The target was a Zn-ribbon domain-containing OB-fold protein from Actinomycetes.

Target sequence: MSQSDFLPPERPGTAPYWDATRSRRLLLQRCRACGQLIHHPREACPHCLAQDFVWEESTGRGSVHAVSVHHRPFEVMTTQDCPYVVAFVDLDDGVRFLSDIVGPDRETAAVGDRVRLVWKPVAGGCHLPLFELDR

Starting nanobody (VHH), numbered sequentially along the chain: QVQLQESGGGLVQAGGSLRLSCAASGSTIDDYIMGWYRQAPGKLRELVAAIDFLGRIGYADSVKGRFTISRDNAKNTVYLQMNSLKAEDTAVYYCNAFFLGGDDEGDYWGQGTQVTVSS

The predicted pose of the binder on its target:
């Protein structure tokens, strides 16, 4: 038997990312020093090590870069809709984001397909940024 | 390549608490499903808790409500807070990193840390 929960990190430098998911907004970090855009919240730029960021809201649109379809749940993880579809999404904003593709046509997802952001409520008033095919 | 090193194991009385840490190196754990497994003498290794790349969490029924998994991607570290420990929790605890995205499924293991719960 398995169950899935969500627990946002309690680090101040990444708190804006998680707080924004409460209102269904996907924030990306822009490094002011080198201009690189970062999707996993960080305290230092992974490219240039600077600690100076601004937050930018993603459009939530992108294309499938890579996709895998999984027909069995991962042991203790709750997977409400098998098969579940995991994809790297190239966001139009310029970063690659790993998430699920959901919806009734999700198994047809292929490289190059357009996707849009959708939100799944989770514990703590937060929402998970998932995707569905945009057809 | 991900290298994983567990710490925080030891001897504790029943009802007590321990916090395990799993420090990752060689690569970031951001896109991995991170898990804690345990193996008691004479038993098969079992998954205890897992946390994925979006922060979704699952627990084995035997530990639900007592154990908490968390991840800190900035420190490249995963934790297991173990409360209300029982003799049945005695085992070697292993950290695991599992990659679901893309063509190659990576599966990396630490060397384990012993947890012993005395009555």

All structures and binding outcomes described here were predicted in silico, and reflect a model's assessment of the interface rather than any measurement.

The first candidate carried two replacements in CDR2, D52W and G55Y, and the modelled interface deteriorated sharply. In the starting design, D52 had rested against target M77, while G55 had only grazed target F6 and L7. With both aromatic residues present, the binder could not be placed with confidence. Excess bulk was a plausible cause, although neither replacement could be blamed individually. The starting design remained the incumbent.

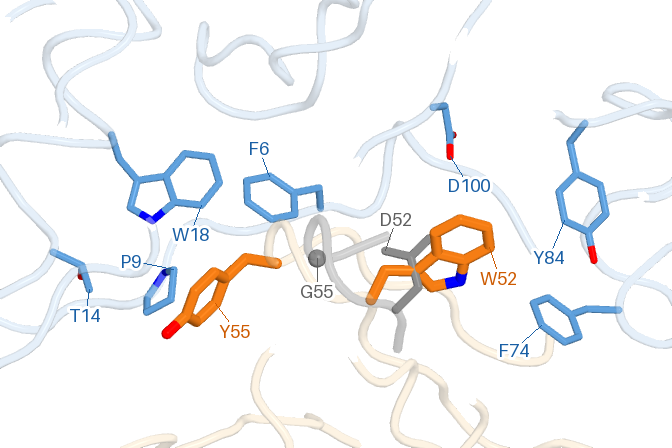
G55Y and D52W near target F6, P9, W18 and F74, with old side chains in gray, new ones in orange and target residues in blue. The close-ups each come from a single predicted structure, whose polar contacts are dashed; the discussion ignores those that don't recur across predictions.

With G101L, in CDR3, the modelled interface improved. The glycine had made only marginal contact with target F88, whereas the leucine packed against target A66, V67, S68, V86 and F88. These strand residues formed a largely nonpolar patch, and covering it with a branched hydrocarbon side chain probably accounted for the gain. This candidate became the incumbent.

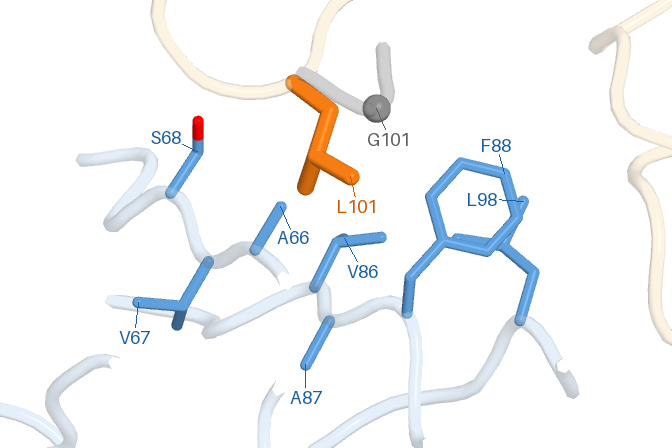
G101L beside target A66, V67, S68, V86 and F88.

Combining F53M in CDR2 with L101H in CDR3 caused a severe deterioration of the modelled interface. F53 had lain against target V86, L98 and S99, adjacent to the patch covered by L101, and no reliable binding arrangement was predicted once both were replaced. Methionine lacks a rigid ring and histidine is more polar than leucine, so either could have weakened the hydrophobic packing.

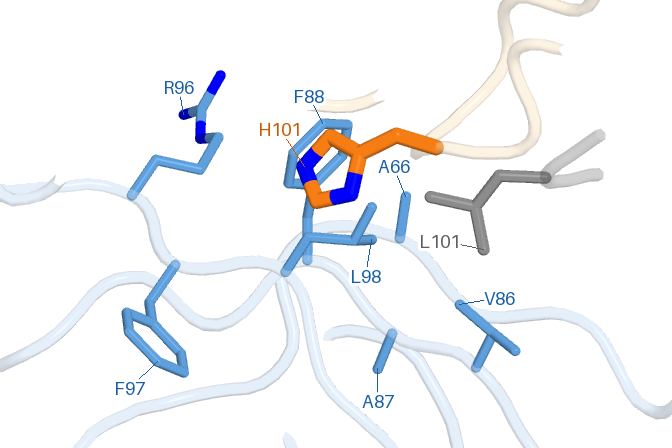
L101H, overlaid on the earlier design's pose, with target A66, V86, F88 and L98.

The modelled interface deteriorated when I57T in CDR2 was paired with L101G in CDR3. T57 kept the backbone hydrogen bond to target D5 and added another to that residue's backbone, but lost the isoleucine's packing on target L7. G101 merely brushed target F88 and L98, while binder A50 gained contact with target M77. Undoing the earlier leucine gain probably contributed, although the share due to I57T was not isolated.

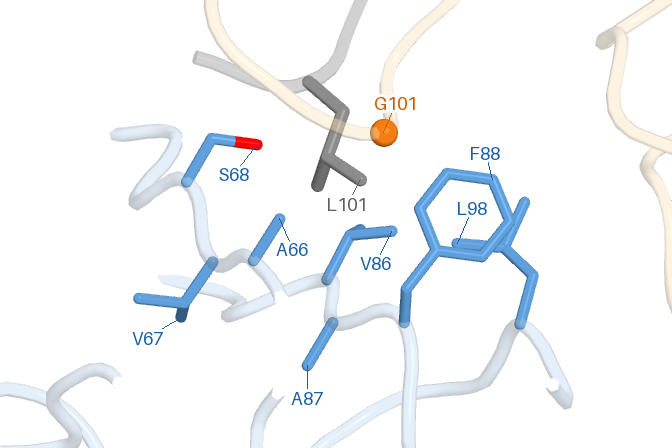
L101G with target A66, V67, S68, V86, F88 and L98.

G58L, a single replacement in CDR2, made the modelled interface deteriorate greatly. The glycine had sat at the margin of target V76 and M77. The leucine instead lay on target A66, V67, S68, V86, A87 and L98, because the nanobody had docked differently, with this part of CDR2 on the surface previously used by CDR3. The original orientation may have left too little room for a leucine at position 58.

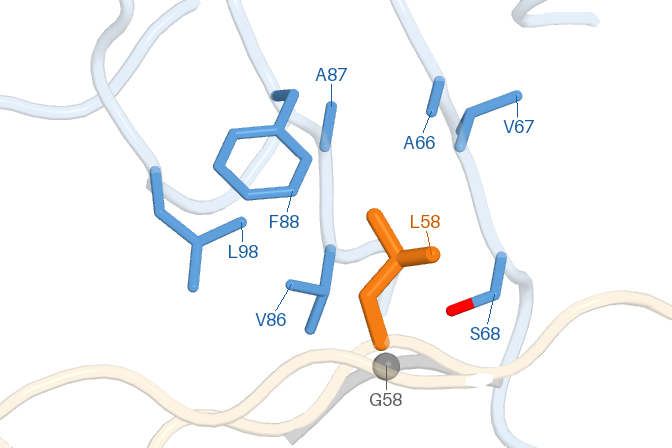
G58L with target A66, V67, S68, V86 and L98, the earlier binder being overlaid on the candidate's pose.

A large deterioration of the modelled interface followed F53L in CDR2. The phenylalanine had packed on target V86, L98 and S99, and with leucine there was no dependable placement of the binder. Since this replacement was made alone, it indicated that hydrophobicity was not sufficient here; the reach or flat face of the ring probably mattered.

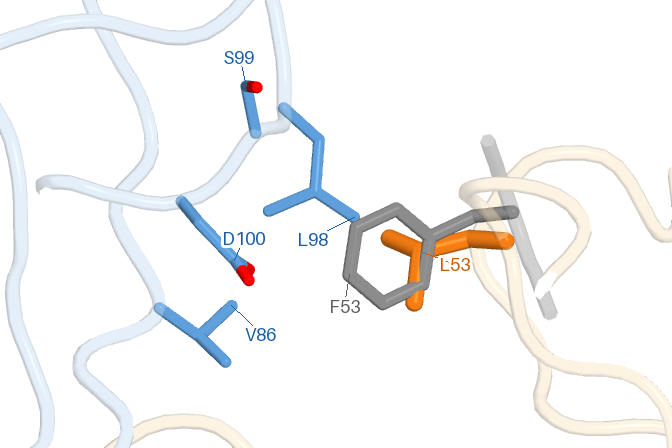
F53L beside target V86, L98, S99 and D100.

Y59F, also in CDR2, left the modelled interface essentially unchanged. The tyrosine had skimmed target D5 and V76, and the phenylalanine retained only the faint contact with V76. The hydroxyl group thus appeared to contribute little at this peripheral position, and the incumbent kept Y59.

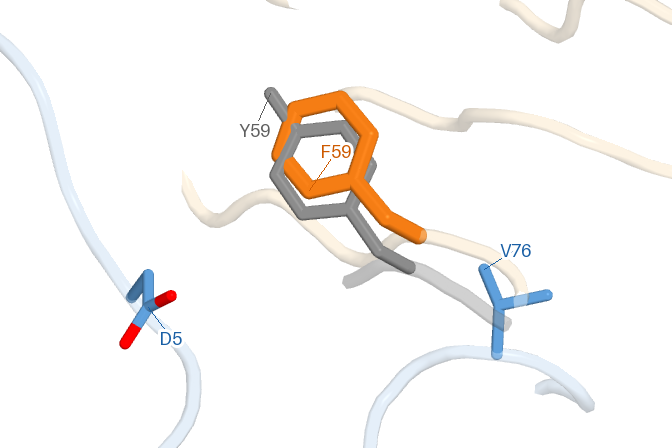
Y59F with target D5 and V76.

The next candidate joined D52T and I57T in CDR2, and its modelled interface deteriorated markedly. T52 still packed on target M77, but position 57 lost both its backbone hydrogen bond to target D5 and its packing on target L7, leaving a glancing contact with M77. Binder R56 and L100 also parted from target L128 and H70, respectively, while binder T28 reached target R42 and binder L54 reached target D100. Release of the target's N-terminal loop may have been costly, but the two replacements could not be separated.

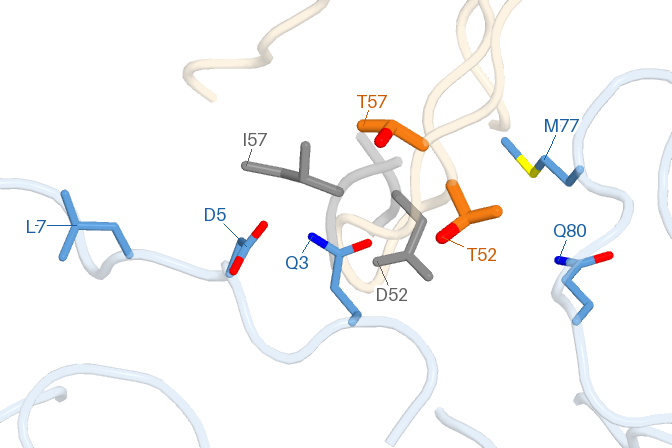
I57T and D52T with target Q3, D5, L7, M77 and Q80.

When L54K was introduced into CDR2, the modelled interface deteriorated steeply. L54 had packed against target F97 and S99, whereas the lysine variant yielded no trustworthy complex. A likely explanation was the cost of stripping water from a charged amine in a site that had accommodated a nonpolar side chain.

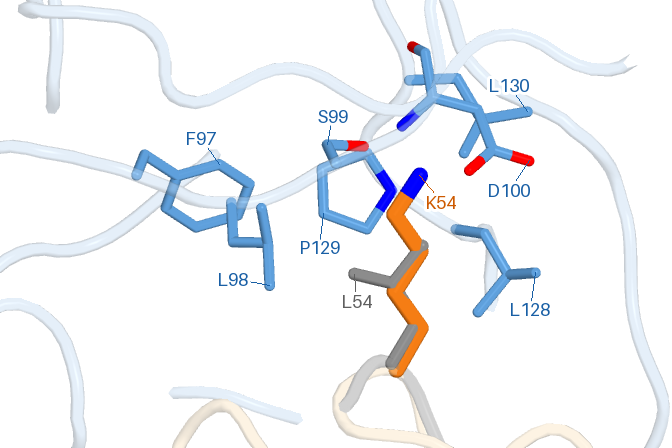
L54K, overlaid on the earlier design's pose, among target F97, S99, L128, P129 and L130.

The CDR3 replacement F98K improved the modelled interface. Lysine packed on target F74 as phenylalanine had, presumably through its methylene groups. Nearby, binder L100 gained a backbone hydrogen bond to target H70, while the backbone bond between binder I57 and target D5 was lost. A small adjustment of CDR3 may have helped, but the contacts did not clearly explain the gain. K98 joined L101 in the incumbent.

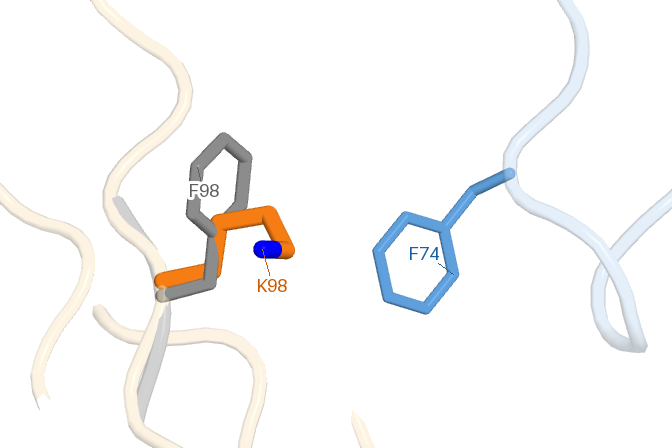
F98K beside target F74.

The modelled interface held steady with D30S in CDR1. Serine preserved the packing and backbone hydrogen bond to target H40 but gave up the salt bridge to target R42, and binder L54 lost contact with target F97. The salt bridge therefore seemed dispensable, as ion pairs exposed to water often are. The replacement was not carried forward.

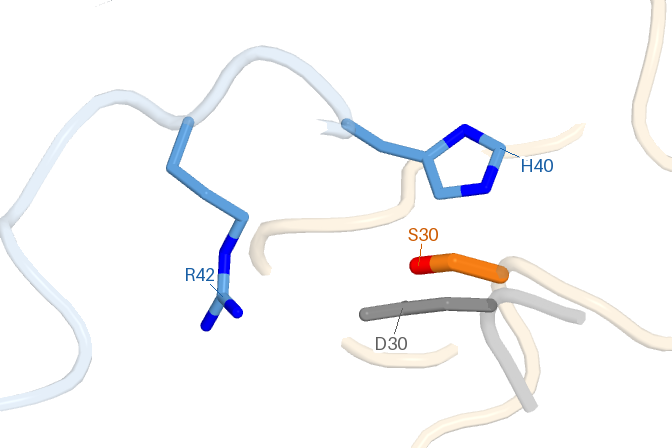
D30S with target H40 and R42.

L54F in CDR2, together with G102K in CDR3, produced no appreciable change in the modelled interface. F54 retained target F97 and S99 and extended to L128, P129 and L130, while K102 found no stable partner where glycine had grazed target S68. Binder A50 also met target F74, and binder G55 and I57 formed backbone hydrogen bonds with target L7 and D5, respectively. A larger nonpolar residue thus seemed tolerated at position 54, but the added contacts brought no net benefit in this pairing, and the incumbent stood.

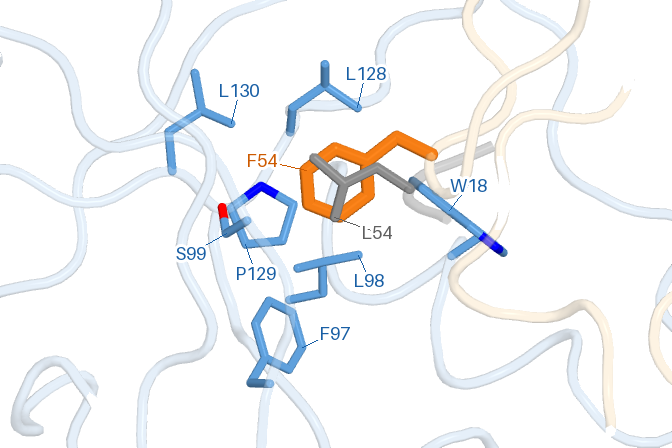
L54F among target F97, S99, L128, P129 and L130.

With G55Y in CDR2 and L100G in CDR3, the modelled interface improved. Y55 packed against target F6, L7, P8 and P9 in the N-terminal loop and against the helical W18, and formed a backbone hydrogen bond with L7. Binder I57 regained its hold on target D5 and L7, and binder A50 met target F74, although binder F53 lost target S99. G100 surrendered the leucine's contacts with target H70 and only skimmed target V86 and L98.

Aromatic rings pack well against proline and tryptophan, making Y55 a plausible source of the gain, although greater flexibility in CDR3 could also have contributed. The result further suggested that the first candidate had suffered from D52W, or from that particular combination. Both replacements entered the incumbent.

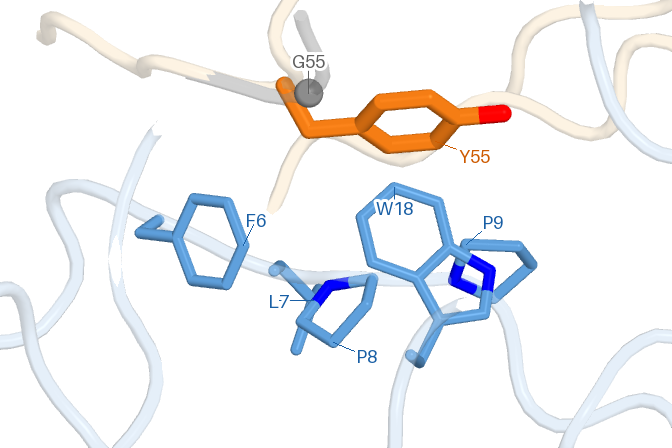
G55Y with target F6, L7, P8, P9 and W18.

L101N in CDR3 caused the modelled interface to deteriorate. Asparagine kept the backbone hydrogen bonds that L101 by then made to target S68 and H70, but lost the packing on target A66, V67, S68, V86, A87 and F88. Binder F53 also lost contact with target V86. As leucine and asparagine are similar in size, the comparison pointed to nonpolar character as the useful property at this position.

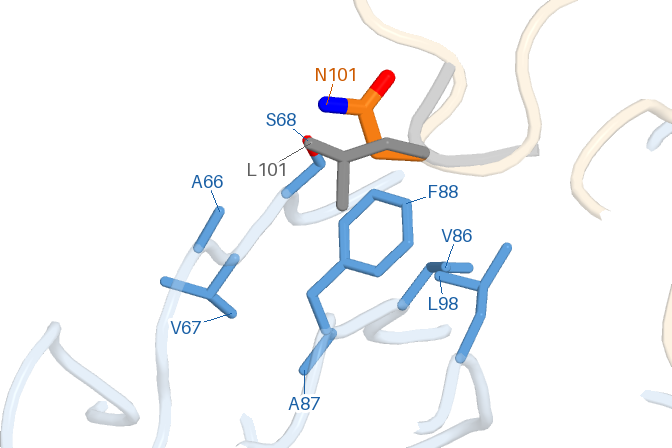
L101N beside target A66, V67, S68, V86, A87 and F88.

Pairing D30V in CDR1 with R56P in CDR2 led to a severe deterioration of the modelled interface. D30 had contacted target H40 and R42, and R56 had packed on target Q80 and L128 while forming a salt bridge with target D100. The candidate's position on the target was left uncertain. Proline removes the charge and constrains the backbone, and the earlier tolerance of D30S made R56P the likelier cause, although valine at position 30 was not tested alone.

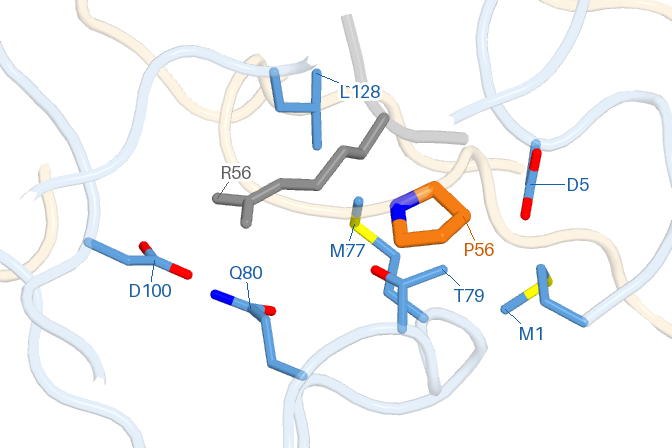
R56P, overlaid on the earlier design's pose, with target M77, Q80, D100 and L128.

The modelled interface deteriorated with D52S in CDR2. Serine packed on target M77 just as aspartate had, so the local contacts did not explain the result. Elsewhere, binder D31 lost its hydrogen bond to target H40 and its packing on target F88, bonding instead to the backbone of target L98. Binder L54 lost target P129, while binder T28 and F53 gained target R42 and S99, respectively. D52 may therefore have helped indirectly, by positioning the surrounding loops.

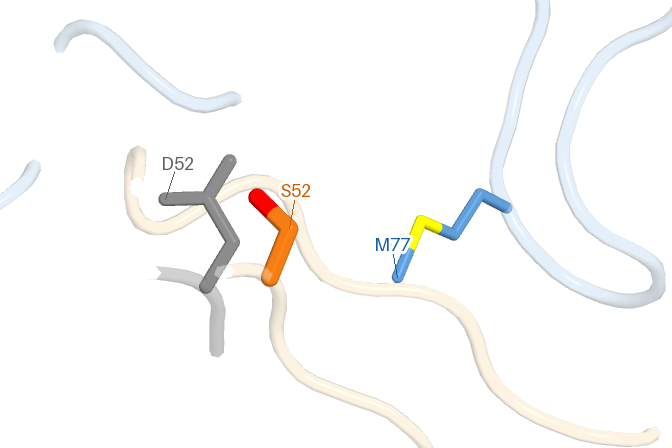
D52S beside target M77.

In CDR1, D31L brought a deterioration of the modelled interface. Leucine maintained the packing on target F88 and L98 but could not reproduce the aspartate's hydrogen bond to target H40, and binder A50 lost contact with target F74. Despite its nonpolar neighbours, this position appeared to benefit from a side chain able to accept a hydrogen bond.

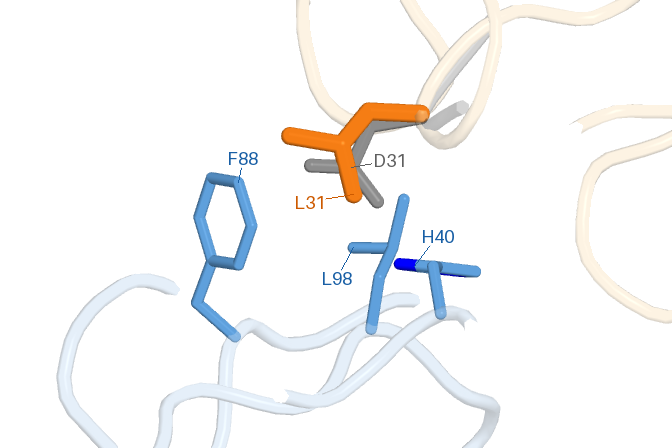
D31L with target H40, F88 and L98.

The best design overall carried G55Y, F98K, L100G and G101L. Its modelled interface was predicted with confidence and was greatly improved over that of the starting nanobody.

Final sequence: QVQLQESGGGLVQAGGSLRLSCAASGSTIDDYIMGWYRQAPGKLRELVAAIDFLYRIGYADSVKGRFTISRDNAKNTVYLQMNSLKAEDTAVYYCNAKFGLGDDEGDYWGQGTQVTVSS

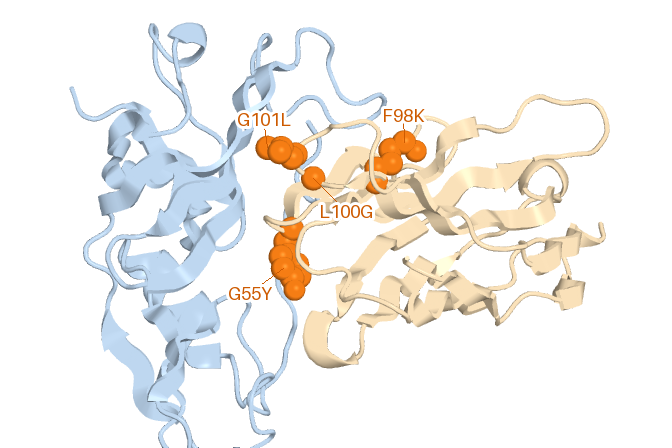
The final complex, with the target in pale blue, the binder in pale orange and the side chains that differ from the start as orange spheres.

Taken together, the predictions favored a binder that covered the target's nonpolar strand surface while engaging its N-terminal loop. On the strands, this meant leucine at binder position 101 against target A66, V67, V86 and F88, phenylalanine at 53 against target V86 and L98, and a nonpolar residue at 54 beside target F97. Along the loop, the favored design had tyrosine at 55 and isoleucine at 57, with backbone hydrogen bonds to target L7 and D5, although the tyrosine was beneficial only in a candidate that also had glycine at 100. Among the binder's polar residues, the predictions favored aspartate at 31 for its bond to target H40, aspartate at 52, lysine over phenylalanine at 98 and, less certainly, arginine at 56 opposite target D100.

The predictions disfavored glycine or a polar residue at binder position 101, leucine at 31, 53 or 58, lysine at 54 and probably proline at 56, and every candidate that replaced D52 fared worse. By contrast, the salt bridge of binder D30 and the hydroxyl of binder Y59 appeared dispensable, and additional contacts did not in themselves ensure better predicted binding.